# Tuning a minibinder against an ABM domain protein

The target is an ABM domain-containing protein from Gammaproteobacteria.

Target sequence: MNQTNTVFEILKWKSKSEVSDEQMISAVNVMVADLTTLQGFLNQTLYKDSNGFWVDVYYWETEQNAHDSNGAMADKASFKDLMGLTRA

Starting binder: SMYIVDLTFESEETALAIFEALQSARAITREGVEIYLIPEGGKVRIYMKSKESEEGLSEEEERKLALAVVREIIRILAGSGLVFRVYLELRRQ

Modelled complex:
């Protein structure tokens, strides 16, 4: 009998200085729309903490699903656009 | 132990920094649950064990307590001031 697991992927970043909150939220939402098509994606929550970091929490059925998403998203415009708004 | 949380980081240095942050934060302590943290390479393992004084908690009630601890861990990760990627897996022991 397989154990039921709950898997979260948590990423934390800062935006480039000229990027507005609205730009960041919009870019993340576009990327999440692409993520919903991937195997094992369950949910996502985005927020900005009091220190100005963006925190994105993804729920996946398995850790492998989360890992596979890196390859699946690497060439997507939504992912590349989002990365263009973030520092380091 | 009723539940285990495994935090898997991309580097041992980040894992150790987060382990120390979790160790010093009292916010992950919960009434009715004993918490033990073990760092190991790029991972931090968190054991959650119910205290013997809990009155016949159902499996569902134990899961709700474990999820409350997970929410506190996520809050600490979010407030850490570090840039990272981490995988958090919650499982029953």
């Amino acid at each position: 009998m397989n154990q039921t697991n709950t898997v979260f992927e948590i990423l934390k970043w800062k935006s480039k200085s000229e990027v507005s909150d609205e730009q960041m939220i919009s870019a993340v939402n576009v990327m999440v729309a692409d993520l919903t098509t991937l195997q094992g994606f369950l949910n996502q929550t985005l927020y900005k903490d009091s220190n100005g970091f963006w925190v994105d929490v993804y729920y996946w059925e398995t850790e492998q699903n989360a890992h596979d998403s890196n390859g699946a998203m690497a060439d997507k415009a939504s992912f590349k656009d989002l990365m263009g708004l973030t520092r380091a | 132990s009723m539940y285990i949380v495994d935090l898997t980081f991309e580097s041992e240095e980040t894992a150790l920094a987060i382990f120390e942050a979790l160790q010093s934060a009292r916010a992950i302590t919960r009434e009715g649950v004993e918490i033990y943290l073990i760092p190991e390479g790029g991972k931090v393992r968190i054991y959650m064990k119910s205290k013997e004084s809990e009155e016949g908690l159902s499996e569902e009630e134990e899961r709700k307590l474990a999820l409350a601890v997970v929410r506190e861990i996520i809050r600490i990760l979010a407030g850490s001031g570090l840039v990272f990627r981490v995988y958090l897996e919650l499982r029953r022991q």

All structures and binding effects described here are computed predictions, not laboratory measurements.

## Step 1: Arg92→Lys

With Arg92→Lys, the binder is predicted to rank alongside the starting design, our first incumbent. Position 92 lies in the binder's fourth strand, next to the C-terminus, and the mutation trades one long, positively charged side chain for another. Neither version is placed reliably on the target, so there are no trustworthy contacts to compare. Arg92 stays.

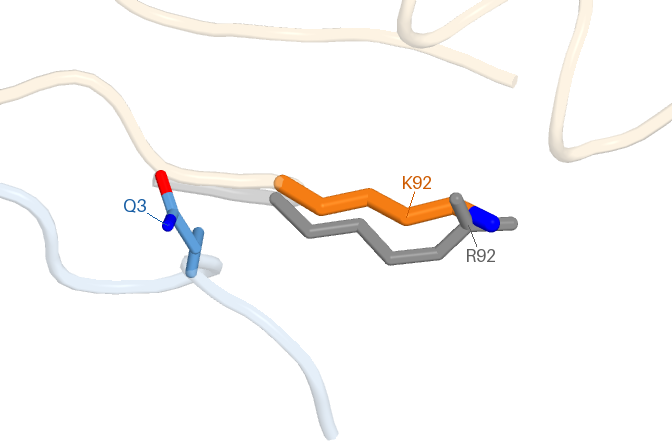
Arg92→Lys near target Gln3, with the old side chain in gray, the new one in orange and target residues in blue, as in all the close-ups. Only one of the repeated predictions is pictured each time, with dashes for its possible hydrogen bonds; some don't hold up in repeat predictions, and the text doesn't count them.

## Step 2: Gly81→Trp

With Gly81→Trp in place, the binder is expected to bind the target less well. Gly81 sits in the loop between the second helix and the fourth strand. Glycine tolerates backbone angles that other residues resist, and tryptophan adds great bulk, so the loop may be strained or crowded. That is conjecture, since neither design has a settled binding mode. The mutation is dropped.

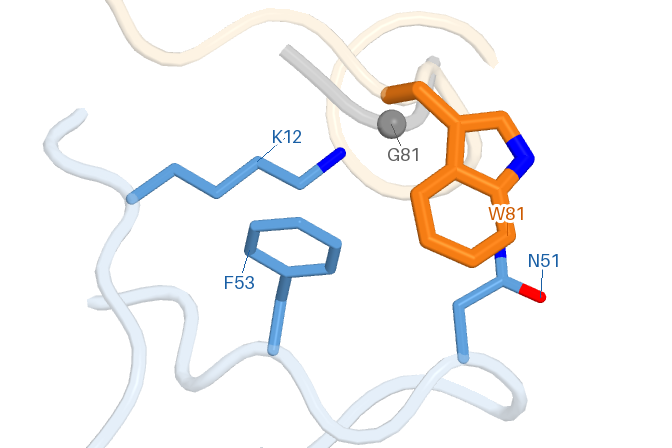
Gly81→Trp with target Lys12, Asn51 and Phe53.

## Step 3: Ala78→Ser

Predicted binding after Ala78→Ser remains comparable. The mutation adds a hydroxyl group to a small side chain near the end of the binder's second helix. The binder's position on the target is uncertain both before and after, so no partner for that hydroxyl can be identified. Ala78 is retained.

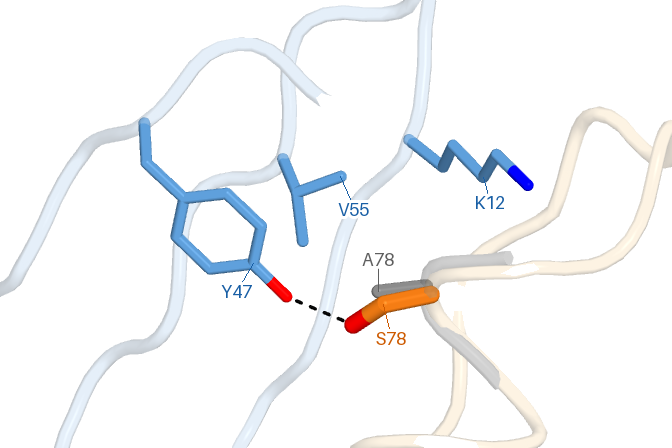
Ala78→Ser with target Lys12, Tyr47 and Val55.

## Step 4: Gly81→Val

With Gly81→Val, the binder likely ranks level with the incumbent. Again the model offers no dependable arrangement of the two chains. Still, valine is tolerated in this loop, which suggests that the trouble in step 2 is tryptophan's size more than the loss of glycine. With nothing gained, Gly81 stays.

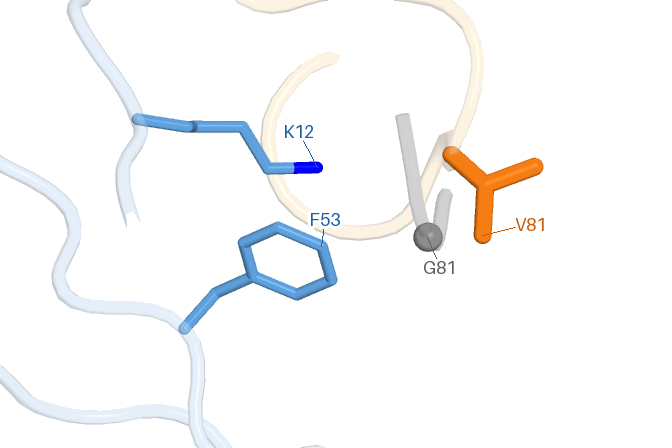
Gly81→Val with target Lys12 and Phe53.

## Step 5: Glu55→Gly

Carrying Glu55→Gly, the binder is expected to bind about as well as before. The mutation removes a negative charge from the loop ahead of the second helix and allows its backbone more freedom. Docking remains unresolved with either residue, and the starting design is still the incumbent.

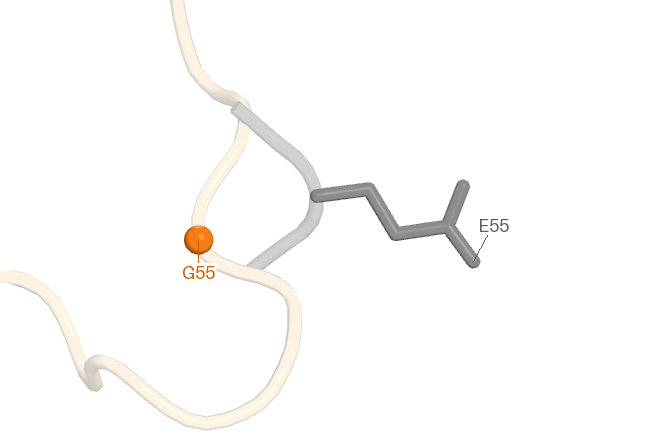
Glu55→Gly, with the old binder laid onto the new pose and no target residue close enough to be drawn.

## Step 6: Val83→Glu

Predicted binding improves after Val83→Glu. Position 83 is in the binder loop leading into the fourth strand. With valine there, the complex is ill-defined; with glutamate, the binder takes up a definite position. Glu83 rests against the target's Trp13 and Phe53 and forms a salt bridge with target Arg87.

Glutamate appears to suit this site in two ways: its methylene groups can lie against aromatic rings, while its carboxylate reaches a positive charge. Valine could offer only the nonpolar part. This design becomes the incumbent.

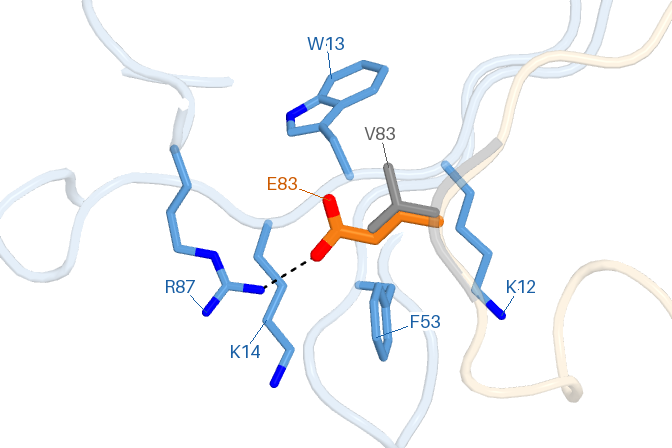
Val83→Glu with target Lys12, Trp13, Lys14, Phe53 and Arg87.

## Step 7: Glu89→Asp

With Glu89→Asp, the binder likely ranks below the incumbent. Glu89, in the binder's fourth strand, lies against target Val7, with its negative charge close to that of target Glu63. With aspartate, the binding mode becomes uncertain.

Shortening the side chain keeps the potentially repulsive charge and removes some of the nonpolar surface available to Val7. Aspartate is also a poor strand former, which may add to the cost. Glu89 stays.

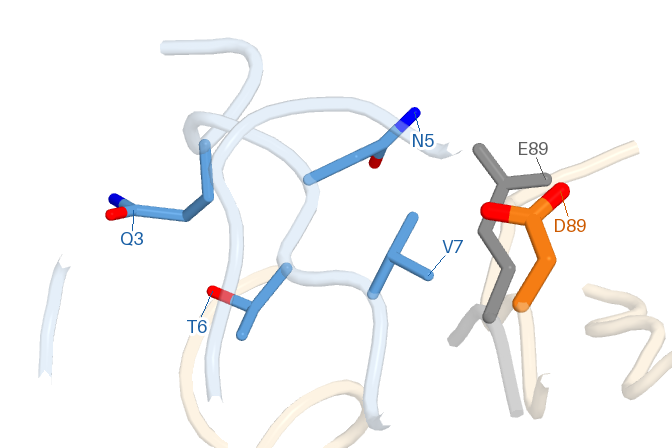
Glu89→Asp with target Gln3, Asn5, Thr6 and Val7.

## Step 8: Arg85→Asn

With Arg85→Asn in place, the binder is predicted to bind far worse. Arg85, also in the fourth strand, lies across the target's Glu9 and Leu11, forming a salt bridge with Glu9 and a hydrogen bond with target Asn70. The asparagine variant has no reliable placement.

Asparagine is short, has little surface to lay against leucine and fits strands poorly. It also lacks arginine's charge, but this mutation alone cannot tell us which loss matters most. It is discarded.

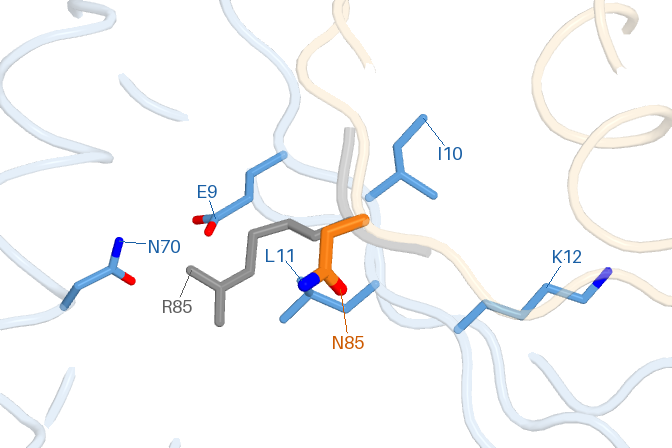
Arg85→Asn with target Glu9, Ile10, Leu11, Lys12 and Asn70.

## Step 9: Arg91→Leu

Predicted binding deteriorates after Arg91→Leu. Arg91, toward the end of the binder's fourth strand, leans on target Asn5, and with leucine the model no longer settles on a complex. A long side chain with a polar tip may suit this polar neighbor better than a branched hydrocarbon does, although so modest a contact hardly explains the result. Arg91 is kept.

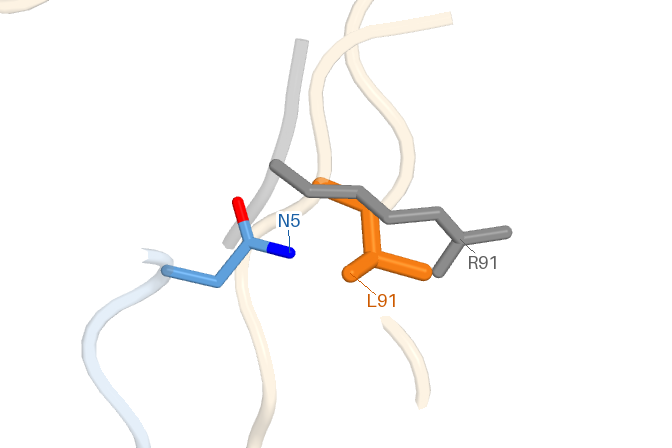
Arg91→Leu with target Asn5.

## Step 10: Tyr87→His

With Tyr87→His, the binder likely falls behind the incumbent. The binder's Tyr87 projects from the fourth strand to meet Glu9 on a target strand and Glu63, Ala66 and His67 on a target helix. With histidine, the docking is no longer well defined.

Tyrosine's large ring and hydroxyl let it span these two structural elements, and the smaller imidazole probably cannot fill the same space. Tyrosine remains.

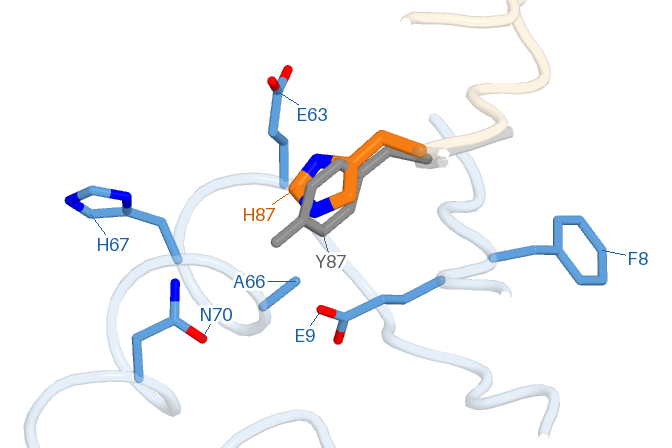
Tyr87→His with target Phe8, Glu9, Glu63, Ala66, His67 and Asn70.

## Step 11: Leu77→Trp

Carrying Leu77→Trp, the binder is predicted to bind less well. Leu77 lies in the binder's second helix and hydrogen-bonds to target Lys12 through its backbone. The tryptophan variant cannot be positioned with confidence.

Tryptophan has the same backbone groups, so the contact does not directly explain the loss. The larger side chain may disturb how the helix sits against the rest of the binder. The mutation is not kept.

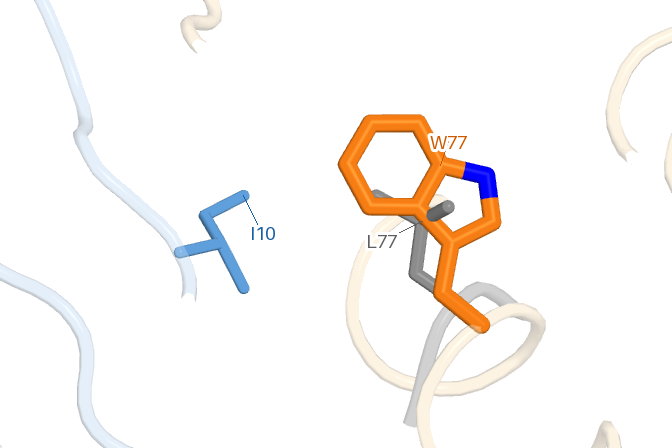
Leu77→Trp with target Ile10.

## Step 12: Leu77→Lys

Predicted binding deteriorates sharply after Leu77→Lys. The incumbent's backbone hydrogen bond to target Lys12 again gives way to an unresolved complex.

Lysine brings a positive charge near Lys12, and perhaps into a spot that needs a nonpolar group. Together, steps 11 and 12 suggest that this helix position wants a hydrophobic side chain of moderate size, with charge more costly than bulk. Leu77 stays.

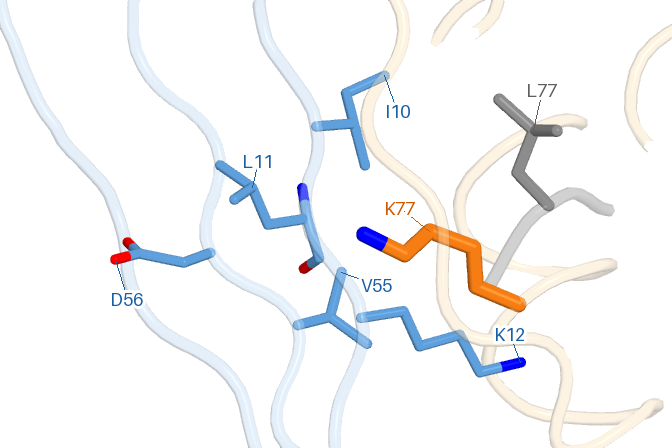
Leu77→Lys, with the variant laid onto the earlier design's pose, beside target Ile10, Leu11, Lys12, Val55 and Asp56.

## Step 13: Glu83→Asp

With Glu83→Asp, the binder likely ranks beneath the incumbent. Glu83 joins this binder loop to the target's Trp13, Phe53 and Arg87, whereas aspartate leaves the binding mode in doubt.

The charge is unchanged, so length is the probable issue. With one methylene fewer, aspartate may be unable to lie along the aromatic rings and still reach the arginine. Compare valine, which lacks the charge: the site seems to require both charge and reach. Glu83 is retained.

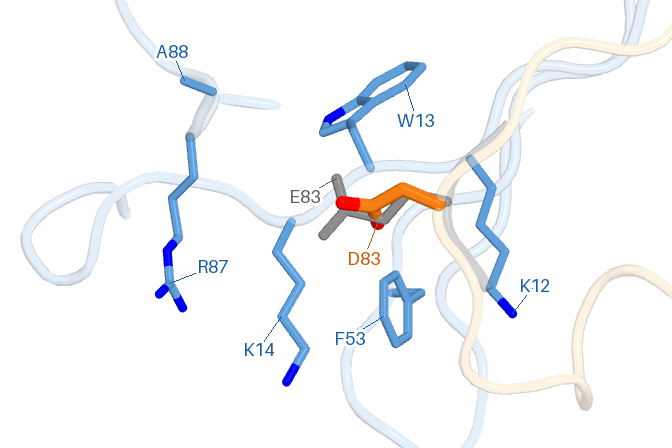
Glu83→Asp with target Lys12, Trp13, Lys14, Phe53, Arg87 and Ala88.

## Step 14: Arg85→His

With Arg85→His in place, the binder is expected to bind the target better. His85 keeps this strand position in contact with target Glu9 and Leu11. A hydrogen bond to Glu9 replaces the salt bridge, and the bond to target Asn70 disappears. Elsewhere, binder Arg63 gains a hydrogen bond to target Thr6 and binder Phe84 settles against target Ile10, while binder Ser80 loses its hydrogen bond to target Lys12.

The salt bridge is evidently dispensable, so lost charge alone is unlikely to explain step 8. Histidine's ring offers more flat surface than asparagine and is less floppy than arginine, which may let the strand seat better. The shifts elsewhere may also contribute. This design, with Glu83 and His85, becomes the incumbent.

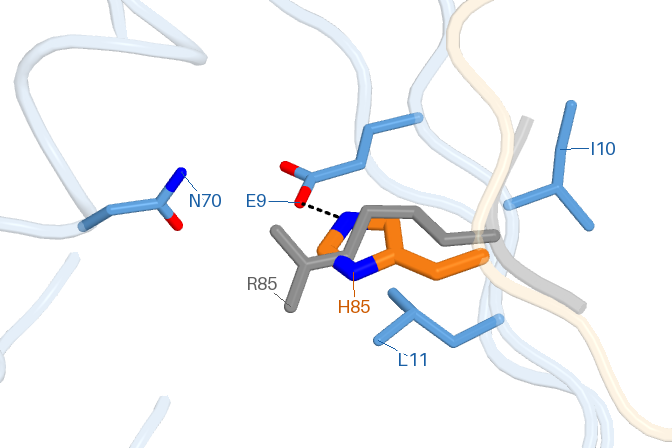
Arg85→His with target Glu9, Ile10, Leu11 and Asn70.

## Step 15: Gly79→Ala

Predicted binding after Gly79→Ala stays much the same. At the end of the binder's second helix, glycine and alanine alike only graze target Lys12, so the added methyl group seems to have little to do. The variant also loses the contact between binder Ile74 and target Phe8, at no evident net cost. Gly79 stays.

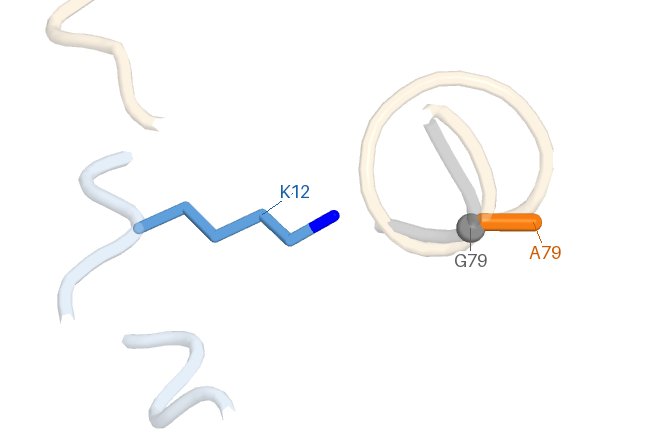
Gly79→Ala with target Lys12.

## Step 16: Glu89→Val

With Glu89→Val, the binder is predicted to rank far above the incumbent. In the incumbent, Glu89 hydrogen-bonds to target Asn5 and touches Val7, but still holds its charge near target Glu63. Val89 gives up the hydrogen bond and fits against Asn5, Val7 and Glu63.

The probable gain is relief from charge repulsion, together with a nonpolar partner for Val7 and a β-branched residue that favors the strand. Aspartate in step 7 offers none of these, which fits the opposite outcomes of two shorter side chains. Val89 is kept.

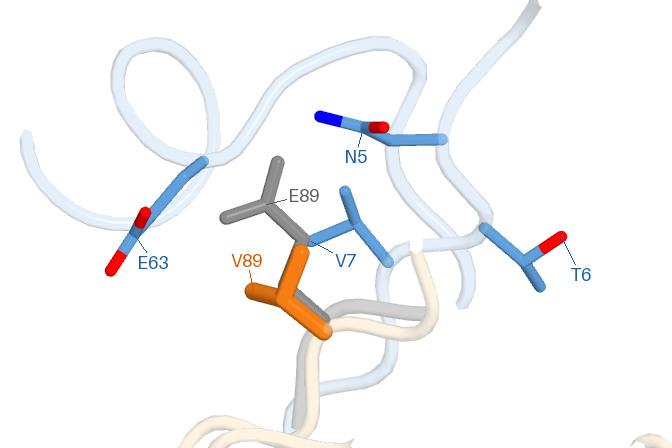
Glu89→Val with target Asn5, Thr6, Val7 and Glu63.

## What this target wants from a binder

The best design combines Val83→Glu, Arg85→His and Glu89→Val. It is predicted to bind far better than the starting design, and its interface is modelled with confidence.

Final binder: SMYIVDLTFESEETALAIFEALQSARAITREGVEIYLIPEGGKVRIYMKSKESEEGLSEEEERKLALAVVREIIRILAGSGLEFHVYLVLRRQ

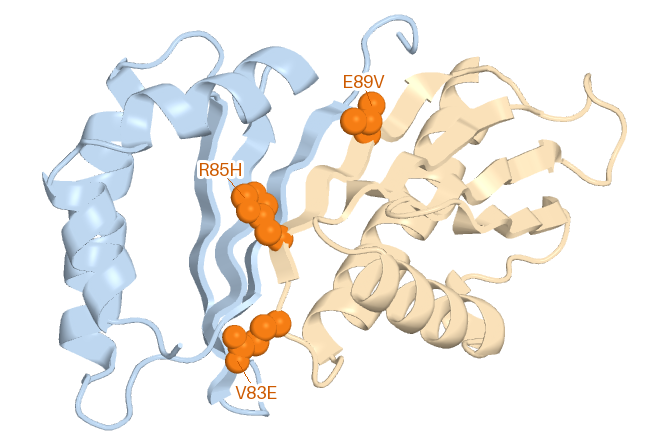
The final complex, with the target in pale blue, the binder in pale orange and the side chains that differ from the start as orange spheres.

The predictions favor a binder that pairs a strand with the target's own. Binder Phe84, Val86, Leu88 and Leu90 form backbone hydrogen bonds with target Lys12, Ile10, Phe8 and Thr6, respectively. Their hydrophobic side chains lie on the same stretch, and Val70 and Ile74 from the second helix help cover target Phe8 and Ile10. Nearby, binder Ala78 touches target Val55, while its backbone and Ser80 hydrogen-bond to target Lys12. Of these positions only 78 is varied, so their roles rest mainly on the modelled structure.

The gains come along the strand's other face and in the loop leading into it. Position 83 favors an acid long enough to lie on target Trp13 and Phe53 and reach target Arg87. Position 85 favors histidine, a compact ring that hydrogen-bonds to target Glu9 and covers Leu11. Position 87 favors tyrosine, which spans target Glu9, Ala66 and His67 and, in the final design, hydrogen-bonds to Asn70. Position 89 favors a small, branched, uncharged residue beside target Val7 and Glu63.

The predictions argue against an acid at 89, shorter side chains at 83 and 87, asparagine at 85, leucine at 91, great bulk at 81, and either bulk or positive charge in place of Leu77.